# Side-chain swaps in a minibinder against a DUF2147 protein

The target was a DUF2147 domain-containing protein from Aurantimonadaceae.

Target sequence: MRRFLLSAALLAFASSSASAEEPILGKWRAPGGGIVEVTNCGGAYCATVVSGRHKGKTAGRMNGSEGTYEGTVTDPRDDRSYSGRAAVDGDVLKLKGCALKVLCKTQTWTRA

Starting minibinder sequence: DEMYRSFLYLYRRANPQARRVLTSIYRILRENAERARPRKARRIRAFAREVFAEFGRRIDDDDDDDELNEAEIAAFLRARIAAMP

Co-folded model of the target and the binder:
């Protein structure tokens, strides 16, 4: 009689930090030079102006995942809201906002 | 008239591509307001104020992206006007 303990099976732990890794999260530089920060806000993504004369103002609220998002864009200069779509590819955020659904403007934001 | 003055104010400030789109917008709104009965004409003129205000804000941006689609805008305007009571 001899007891030998066999090797324990390797368990791979796949840790996923999905919300902290969403490409839209973080700081972005808008074309006018202002910095906007996107944070998780109750399962959505909220944008806040963090530099310049509009600091503290809301800039939008988005839903989506994996680099494609849609929701509301708010212009901090006059607090008007527009329908919006955002596409993130690496350090580039393409933001499309439309007044009356047809008067659209696209901006390119870069990661700050 | 208010609609013409709004159009002209924006036209002077717009680039050539935006001017073509703006002229199309103005013609659609003016022609439909002129043909409509008084109640609908007032609704069209109120809508025109909204359209020109939004167009003006777009012109005032210093973003270089000017992806206006004239045909899409024209279709939207005509559909919105047709839906007015």
């Amino acid at each position: 009689m001899r007891r030998f303990l066999l090797s324990a099976a390797l368990l791979a732990f796949a840790s996923s930090s999905a919300s902290a890794e969403e490409p839209i999260l973080g700081k972005w530089r808008a074309p006018g030079g202002g910095i906007v920060e996107v944070t998780n806000c109750g399962g959505a993504y909220c944008a806040t102006v963090v530099s310049g004369r509009h600091k503290g103002k809301t800039a939008g609220r988005m839903n989506g995942s994996e680099g494609t998002y849609e929701g509301t864009v708010t212009d901090p200069r006059d607090d008007r809201s527009y329908s919006g779509r955002a596409a993130v590819d690496g350090d580039v955020l393409k933001l499309k906002g439309c007044a009356l659904k047809v008067l659209c403007k696209t901006q390119t934001w870069t990661r700050a | 008239d208010e609609m013409y003055r709004s159009f002209l104010y924006l036209y002077r400030r717009a680039n050539p591509q935006a001017r073509r789109v703006l002229t199309s917008i103005y013609r659609i709104l003016r022609e439909n307001a002129e043909r409509a009965r008084p109640r609908k004409a007032r609704r069209i003129r109120a809508f025109a104020r909204e359209v020109f205000a939004e167009f003006g804000r777009r012109i005032d941006d210093d973003d270089d992206d000017d992806e206006l689609n004239e045909a899409e805008i024209a279709a939207f305007l005509r559909a919105r006007i047709a839906a007015m009571p």

Nothing here was measured; every structure and outcome is a computed prediction.

## E54D

E54D on the binder lowered predicted binding relative to the starting design. In helix 3, E54 had formed a salt bridge with target R80 and rested against target A99 and L100. The mutant could not be placed reliably on the target. Aspartate keeps the charge but is one methylene shorter, so it may have held that charge in a less comfortable spot.

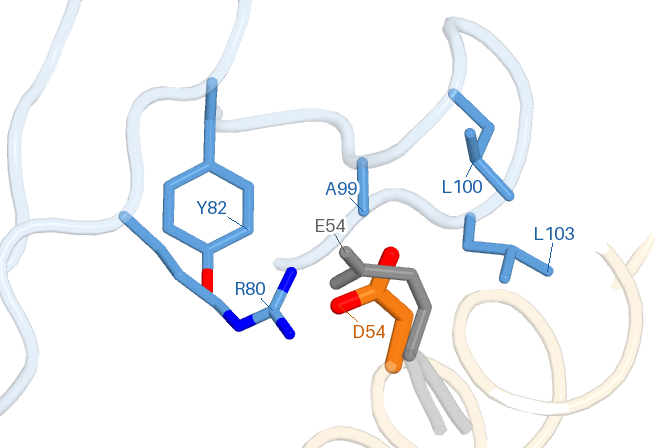
E54D near target R80, A99 and L100, with the old side chain gray, the new one orange and target residues blue. Throughout, dashed lines are the polar contacts of just the one model drawn; the text goes by what most predictions agree on, which may be fewer bonds.

## D61L/E72Y/I73R

Introduced into the starting design, D61L/E72Y/I73R produced a loss in predicted binding. Binder loop residue D61 had paired with target R77, while in helix 4, I73 lay against target V102 and E72 grazed it. No dependable pose emerged. Removing a salt bridge and putting a charge beside valine were both plausible costs, but neither was isolated.

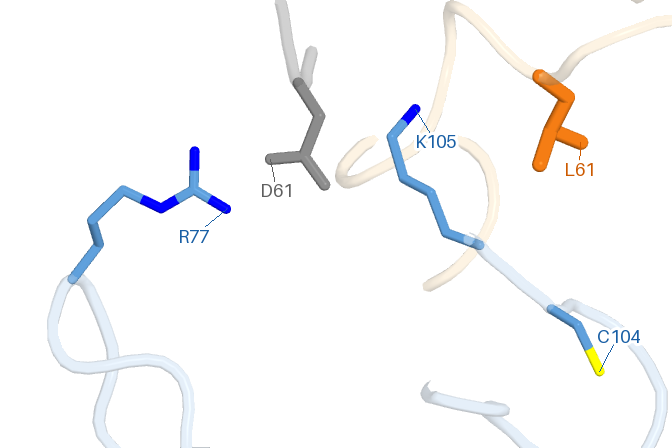
D61L, overlaid on the earlier design's pose, with target R77, C104 and K105.

## E50Y/F55Y/E67S

For E50Y/F55Y/E67S, predicted affinity fell sharply from the start. Binder E50 had leaned on target L100, whereas F55 and E67 only brushed target L103 and T106, respectively. The mutant's placement was uncertain, and those modest contacts did not explain so large a drop.

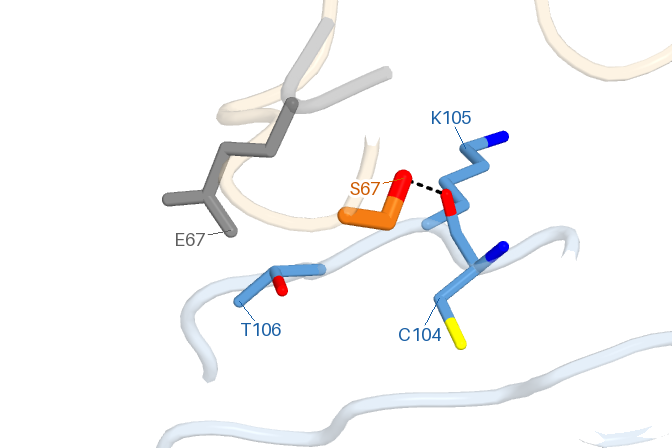
E67S beside target C104, K105 and T106.

## F55Q/R57G/E72D

The F55Q/R57G/E72D mutant was predicted to be a far worse binder than the start. Binder R57 had sat against target R80 despite their like charges, and F55 and E72 had skimmed target L103 and V102. No convincing complex was obtained. Glycine may have destabilized helix 3, and glutamine may have been too polar to replace phenylalanine.

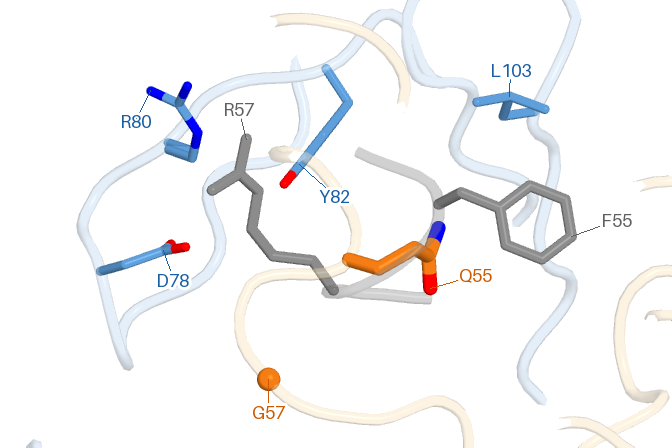
R57G and F55Q, overlaid on the earlier design's pose, with target R80 and L103.

## E54Q/D63T/F76Y

E54Q/D63T/F76Y left predicted binding about level with the start and was not kept. Binder Q54 lost the salt bridge to target R80 but stayed against A99 and L100. In the binder's loop, T63 settled on target Q107, which D63 had only grazed, and in helix 4, Y76 retained phenylalanine's contacts with target L100 and V102. The salt bridge seemed dispensable, at least in this combination.

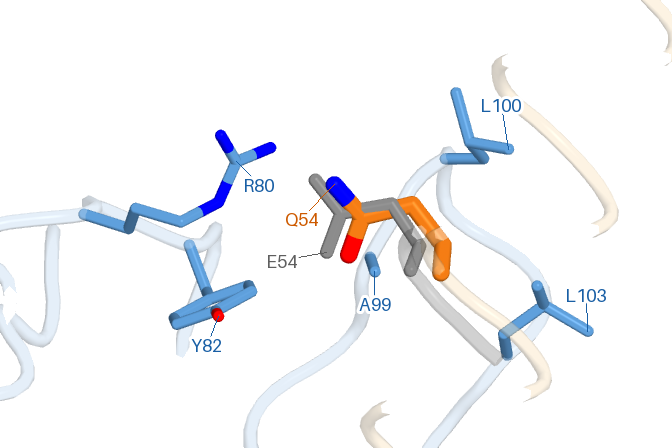
E54Q with target R80, A99 and L100.

## I73T

Introduced into the starting design, I73T produced essentially no change in predicted binding and was set aside. The smaller threonine scarcely reached target V102, where isoleucine had rested, while binder R58 gained contact with target K105. Threonine shares isoleucine's branching at the beta carbon, which may have made it tolerable.

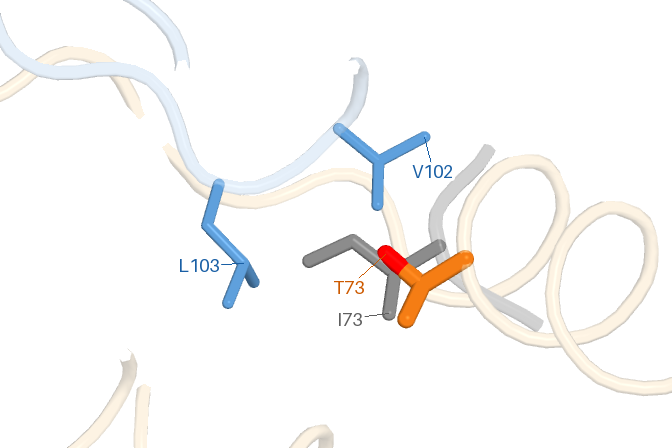
I73T beside target V102 and L103.

## D65P/L68R/F76Y

For D65P/L68R/F76Y, computed affinity fell below that of the start. Binder D65, in strand 1, had contacted target T106, L68 had brushed target L103, and F76 had covered target L100 and V102. The mutant had no trustworthy pose. Since Y76 had been tolerated in another combination, likelier causes were proline, which lacks the backbone NH used in strand pairing, or arginine near a nonpolar patch.

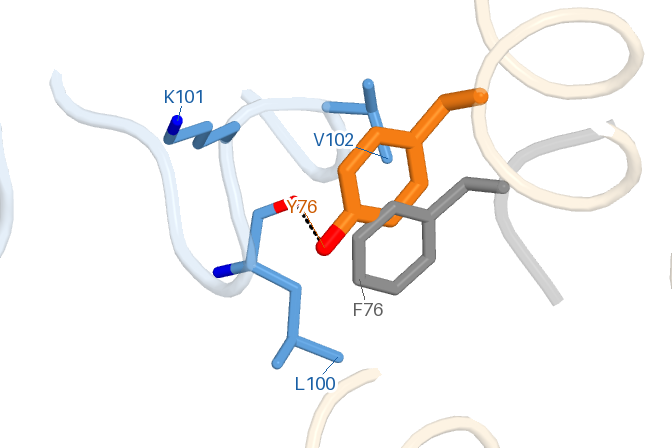
F76Y with target L100, K101 and V102.

## R58I

The R58I mutant was predicted to bind better than the start and became the best design so far. In helix 3, arginine had hydrogen-bonded to the backbone of target C104; isoleucine instead nestled against target L103 and C104. Binder D64 also gained a salt bridge to target K105 and a hydrogen bond to Q107, while binder D61 stopped resting against K105. A nonpolar side chain probably suited the surface around L103 better.

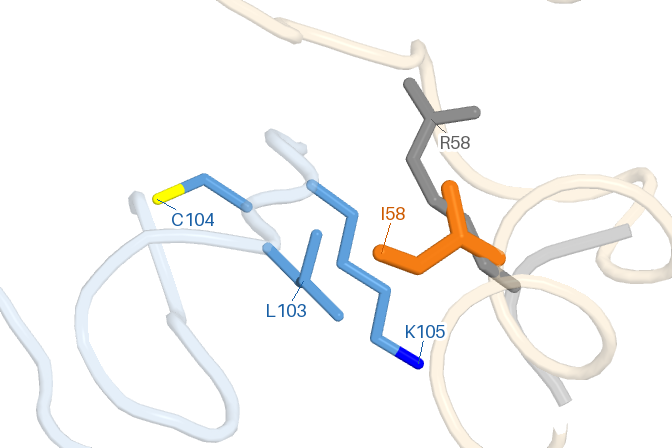
R58I beside target L103, C104 and K105.

## D66L

D66L raised predicted binding over the R58I design and was carried forward. In strand 1, aspartate had grazed target C104, and leucine only brushed C104 and K105. Meanwhile, binder I58 traded its contact with target C104 for one with K105. These small shifts did not explain the gain.

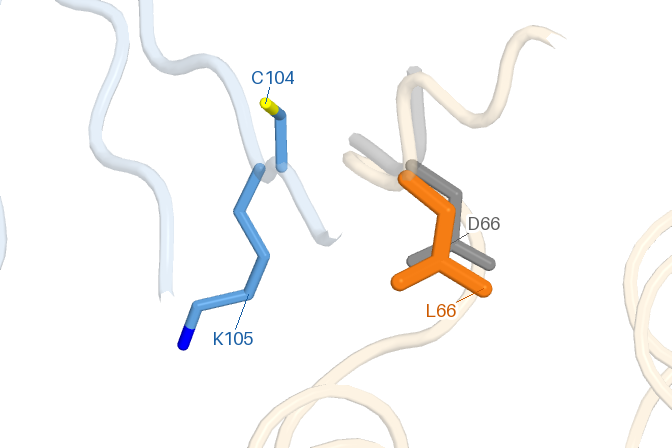
D66L with target C104 and K105.

## R57E/D61Y/D65W

Introduced into the best design so far, R57E/D61Y/D65W produced a loss in predicted binding. Binder E57 turned repulsion from target R80 into a salt bridge but approached the negative target D78. Y61 lay against target R77, giving up aspartate's salt bridges to R77 and K105. W65 kept the backbone pairing with target T106, and binder V51 lost contact with target L100. The lost charge pairs may have outweighed the new one.

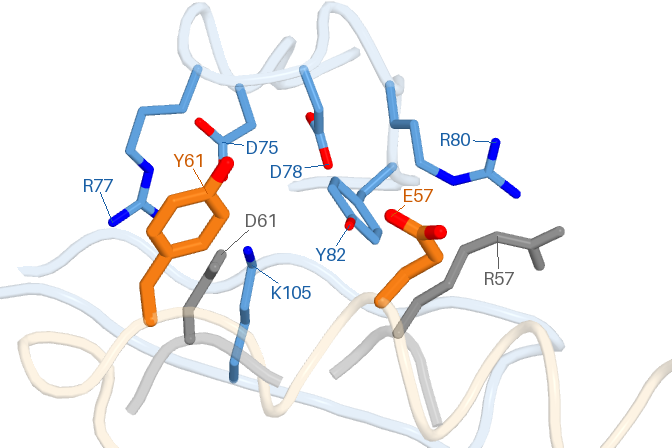
R57E and D61Y among target R77, D78, R80 and K105.

## I73L

For I73L, predicted affinity fell steeply relative to the best design so far. Leucine contacted target V102 and L103 just as isoleucine had, although binder V51 lost its hold on target L100. The contacts hardly explained the size of the drop. Moving the side-chain branch outward perhaps changed how the helices sat on the target.

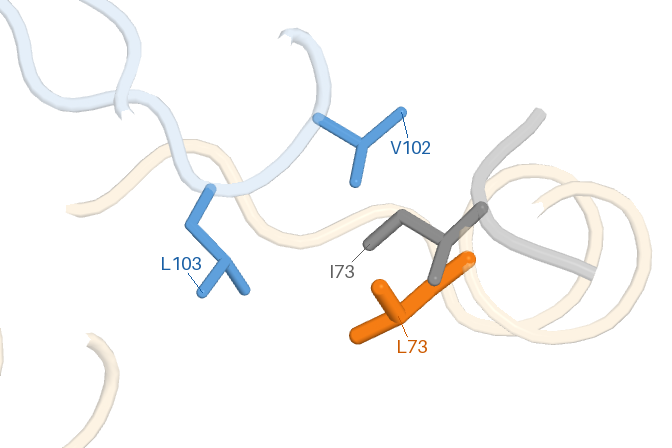
I73L with target V102 and L103.

## D64G/D65E/L66D

The D64G/D65E/L66D mutant was predicted to bind better than the best design so far and replaced it. Binder G64 lightly touched target K105 through Q107, where D64 by then had no stable contact, and E65 preserved the backbone pairing with target T106. The restored D66 now formed a salt bridge with target K105. Binder D61 lost its own bridge to that lysine, but D61 and I58 gained backbone hydrogen bonds to it. Glycine's flexibility may have let the loop resettle, which would explain why aspartate now fitted at position 66.

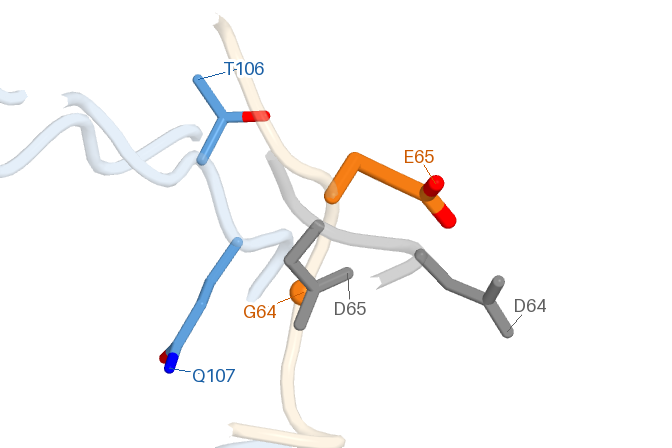
D65E and D64G beside target T106 and Q107.

## I73E

I73E sent predicted binding far below the best design so far. Isoleucine had rested on target V102 and L103, and the mutant could not be positioned with confidence. Burying a carboxylate against these nonpolar side chains was probably costly, since they cannot replace the water it would shed.

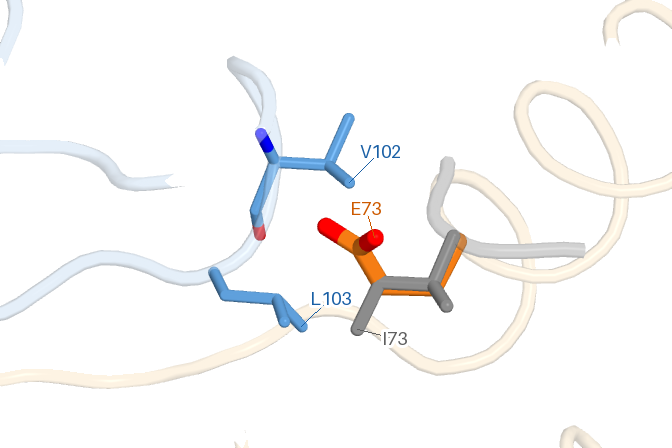
I73E, overlaid on the earlier design's pose, with target V102 and L103.

## E54S/E65D/E67D

Introduced into the best design so far, E54S/E65D/E67D produced little net change in predicted binding and was not retained. Binder S54 only skimmed target A99 and L100, which glutamate had lain against. D65 and D67 maintained backbone pairing with target T106 and C104, respectively, and D67 kept the salt bridge to target K96 while no longer packing against it. Backbone pairing does not rely on side-chain length, which may explain the strand's tolerance.

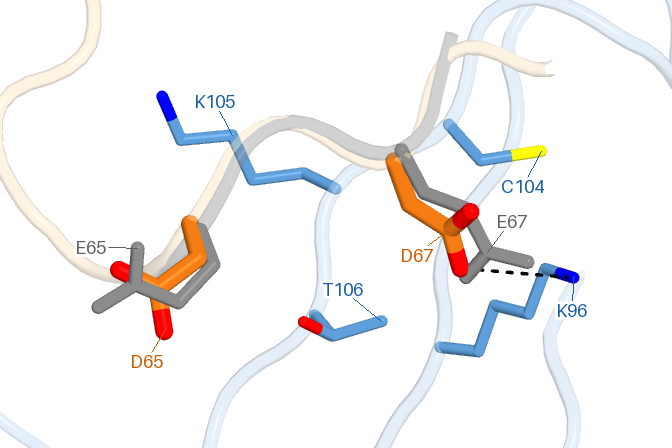
E67D and E65D with target K96, C104 and T106.

## A18Q/I58L/E67D

For A18Q/I58L/E67D, predicted affinity rose above the best design so far, and all three swaps were kept. Position 18, in binder helix 2, made no lasting target contact before or after. L58 retained isoleucine's contacts with target L103 and K105 but not C104, and D67 preserved the bridge to target K96 and the backbone bond to C104. Binder D61 also escaped the like charge of target D75. That relief may have helped, but no single swap could be credited.

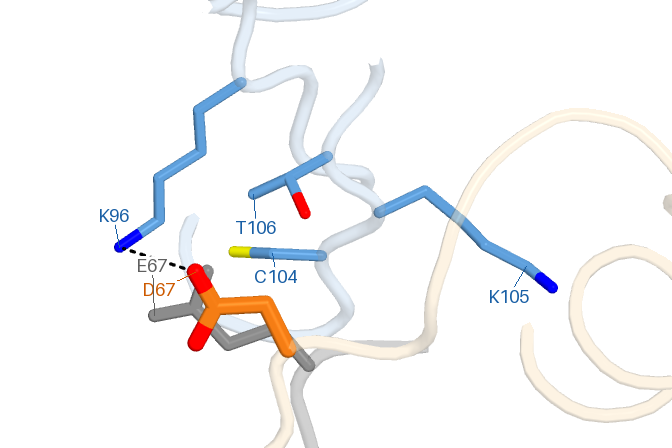
E67D beside target K96, C104 and T106.

## R57A/D66L/D67F

The R57A/D66L/D67F mutant was predicted to be a far worse binder than the best design so far. Binder A57 largely withdrew from target R80. L66 and F67 gave up the salt bridges to target K105 and K96, although F67 kept its backbone bond to target C104 and binder D63 picked up K105. D66L alone had helped earlier, so the loss probably reflected either the changed surroundings or the accompanying swaps.

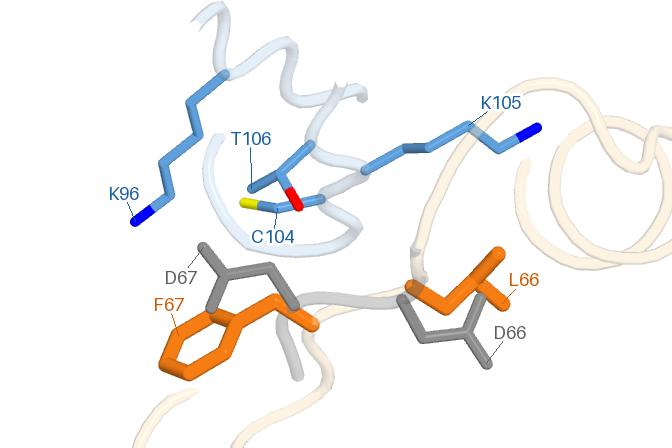
D67F and D66L with target K96, C104 and K105.

## The final design and what the target wants

The best design overall carried A18Q/R58L/D64G/D65E/E67D relative to the start. It was predicted to bind far better, with a confidently modelled interface.

Final sequence: DEMYRSFLYLYRRANPQQRRVLTSIYRILRENAERARPRKARRIRAFAREVFAEFGRLIDDDDGEDDLNEAEIAAFLRARIAAMP

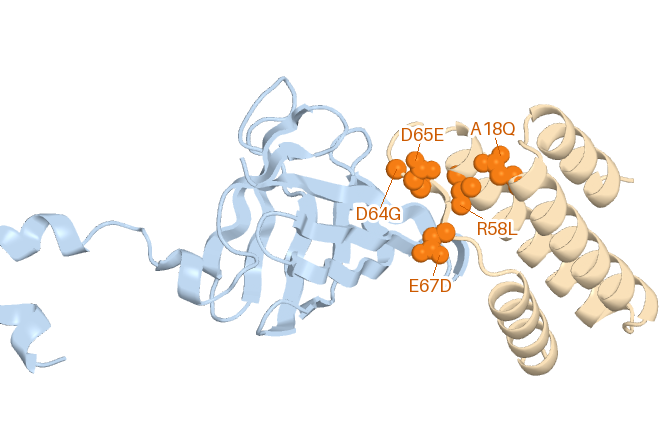
The final complex, with the target pale blue, the binder pale orange and side chains that differ from the start as orange spheres.

The predictions favored nonpolar cover for target L100, V102 and L103, supplied by binder V51, F55, L58, L68, I73 and F76. Position 58 did best with isoleucine or leucine. Position 73 was more selective: isoleucine served well and threonine was tolerated in the starting design, but leucine and glutamate were heavily penalized.

Beside that patch, the predictions favored a strand whose backbone paired with target T106 and C104 through binder positions 65 and 67, where either aspartate or glutamate served. Acidic binder side chains met the target's positive charges: E54 with R80, D61 and D63 with R77, D66 with K105, and D67 with K96. The preference at position 66 appeared to depend on its neighbors.

The predictions argued against shortening binder E54 to aspartate. Less certainly, because these swaps came in groups, they also disfavored glycine in helix 3, proline in the strand, and removing the negative charge at binder positions 61 or 67.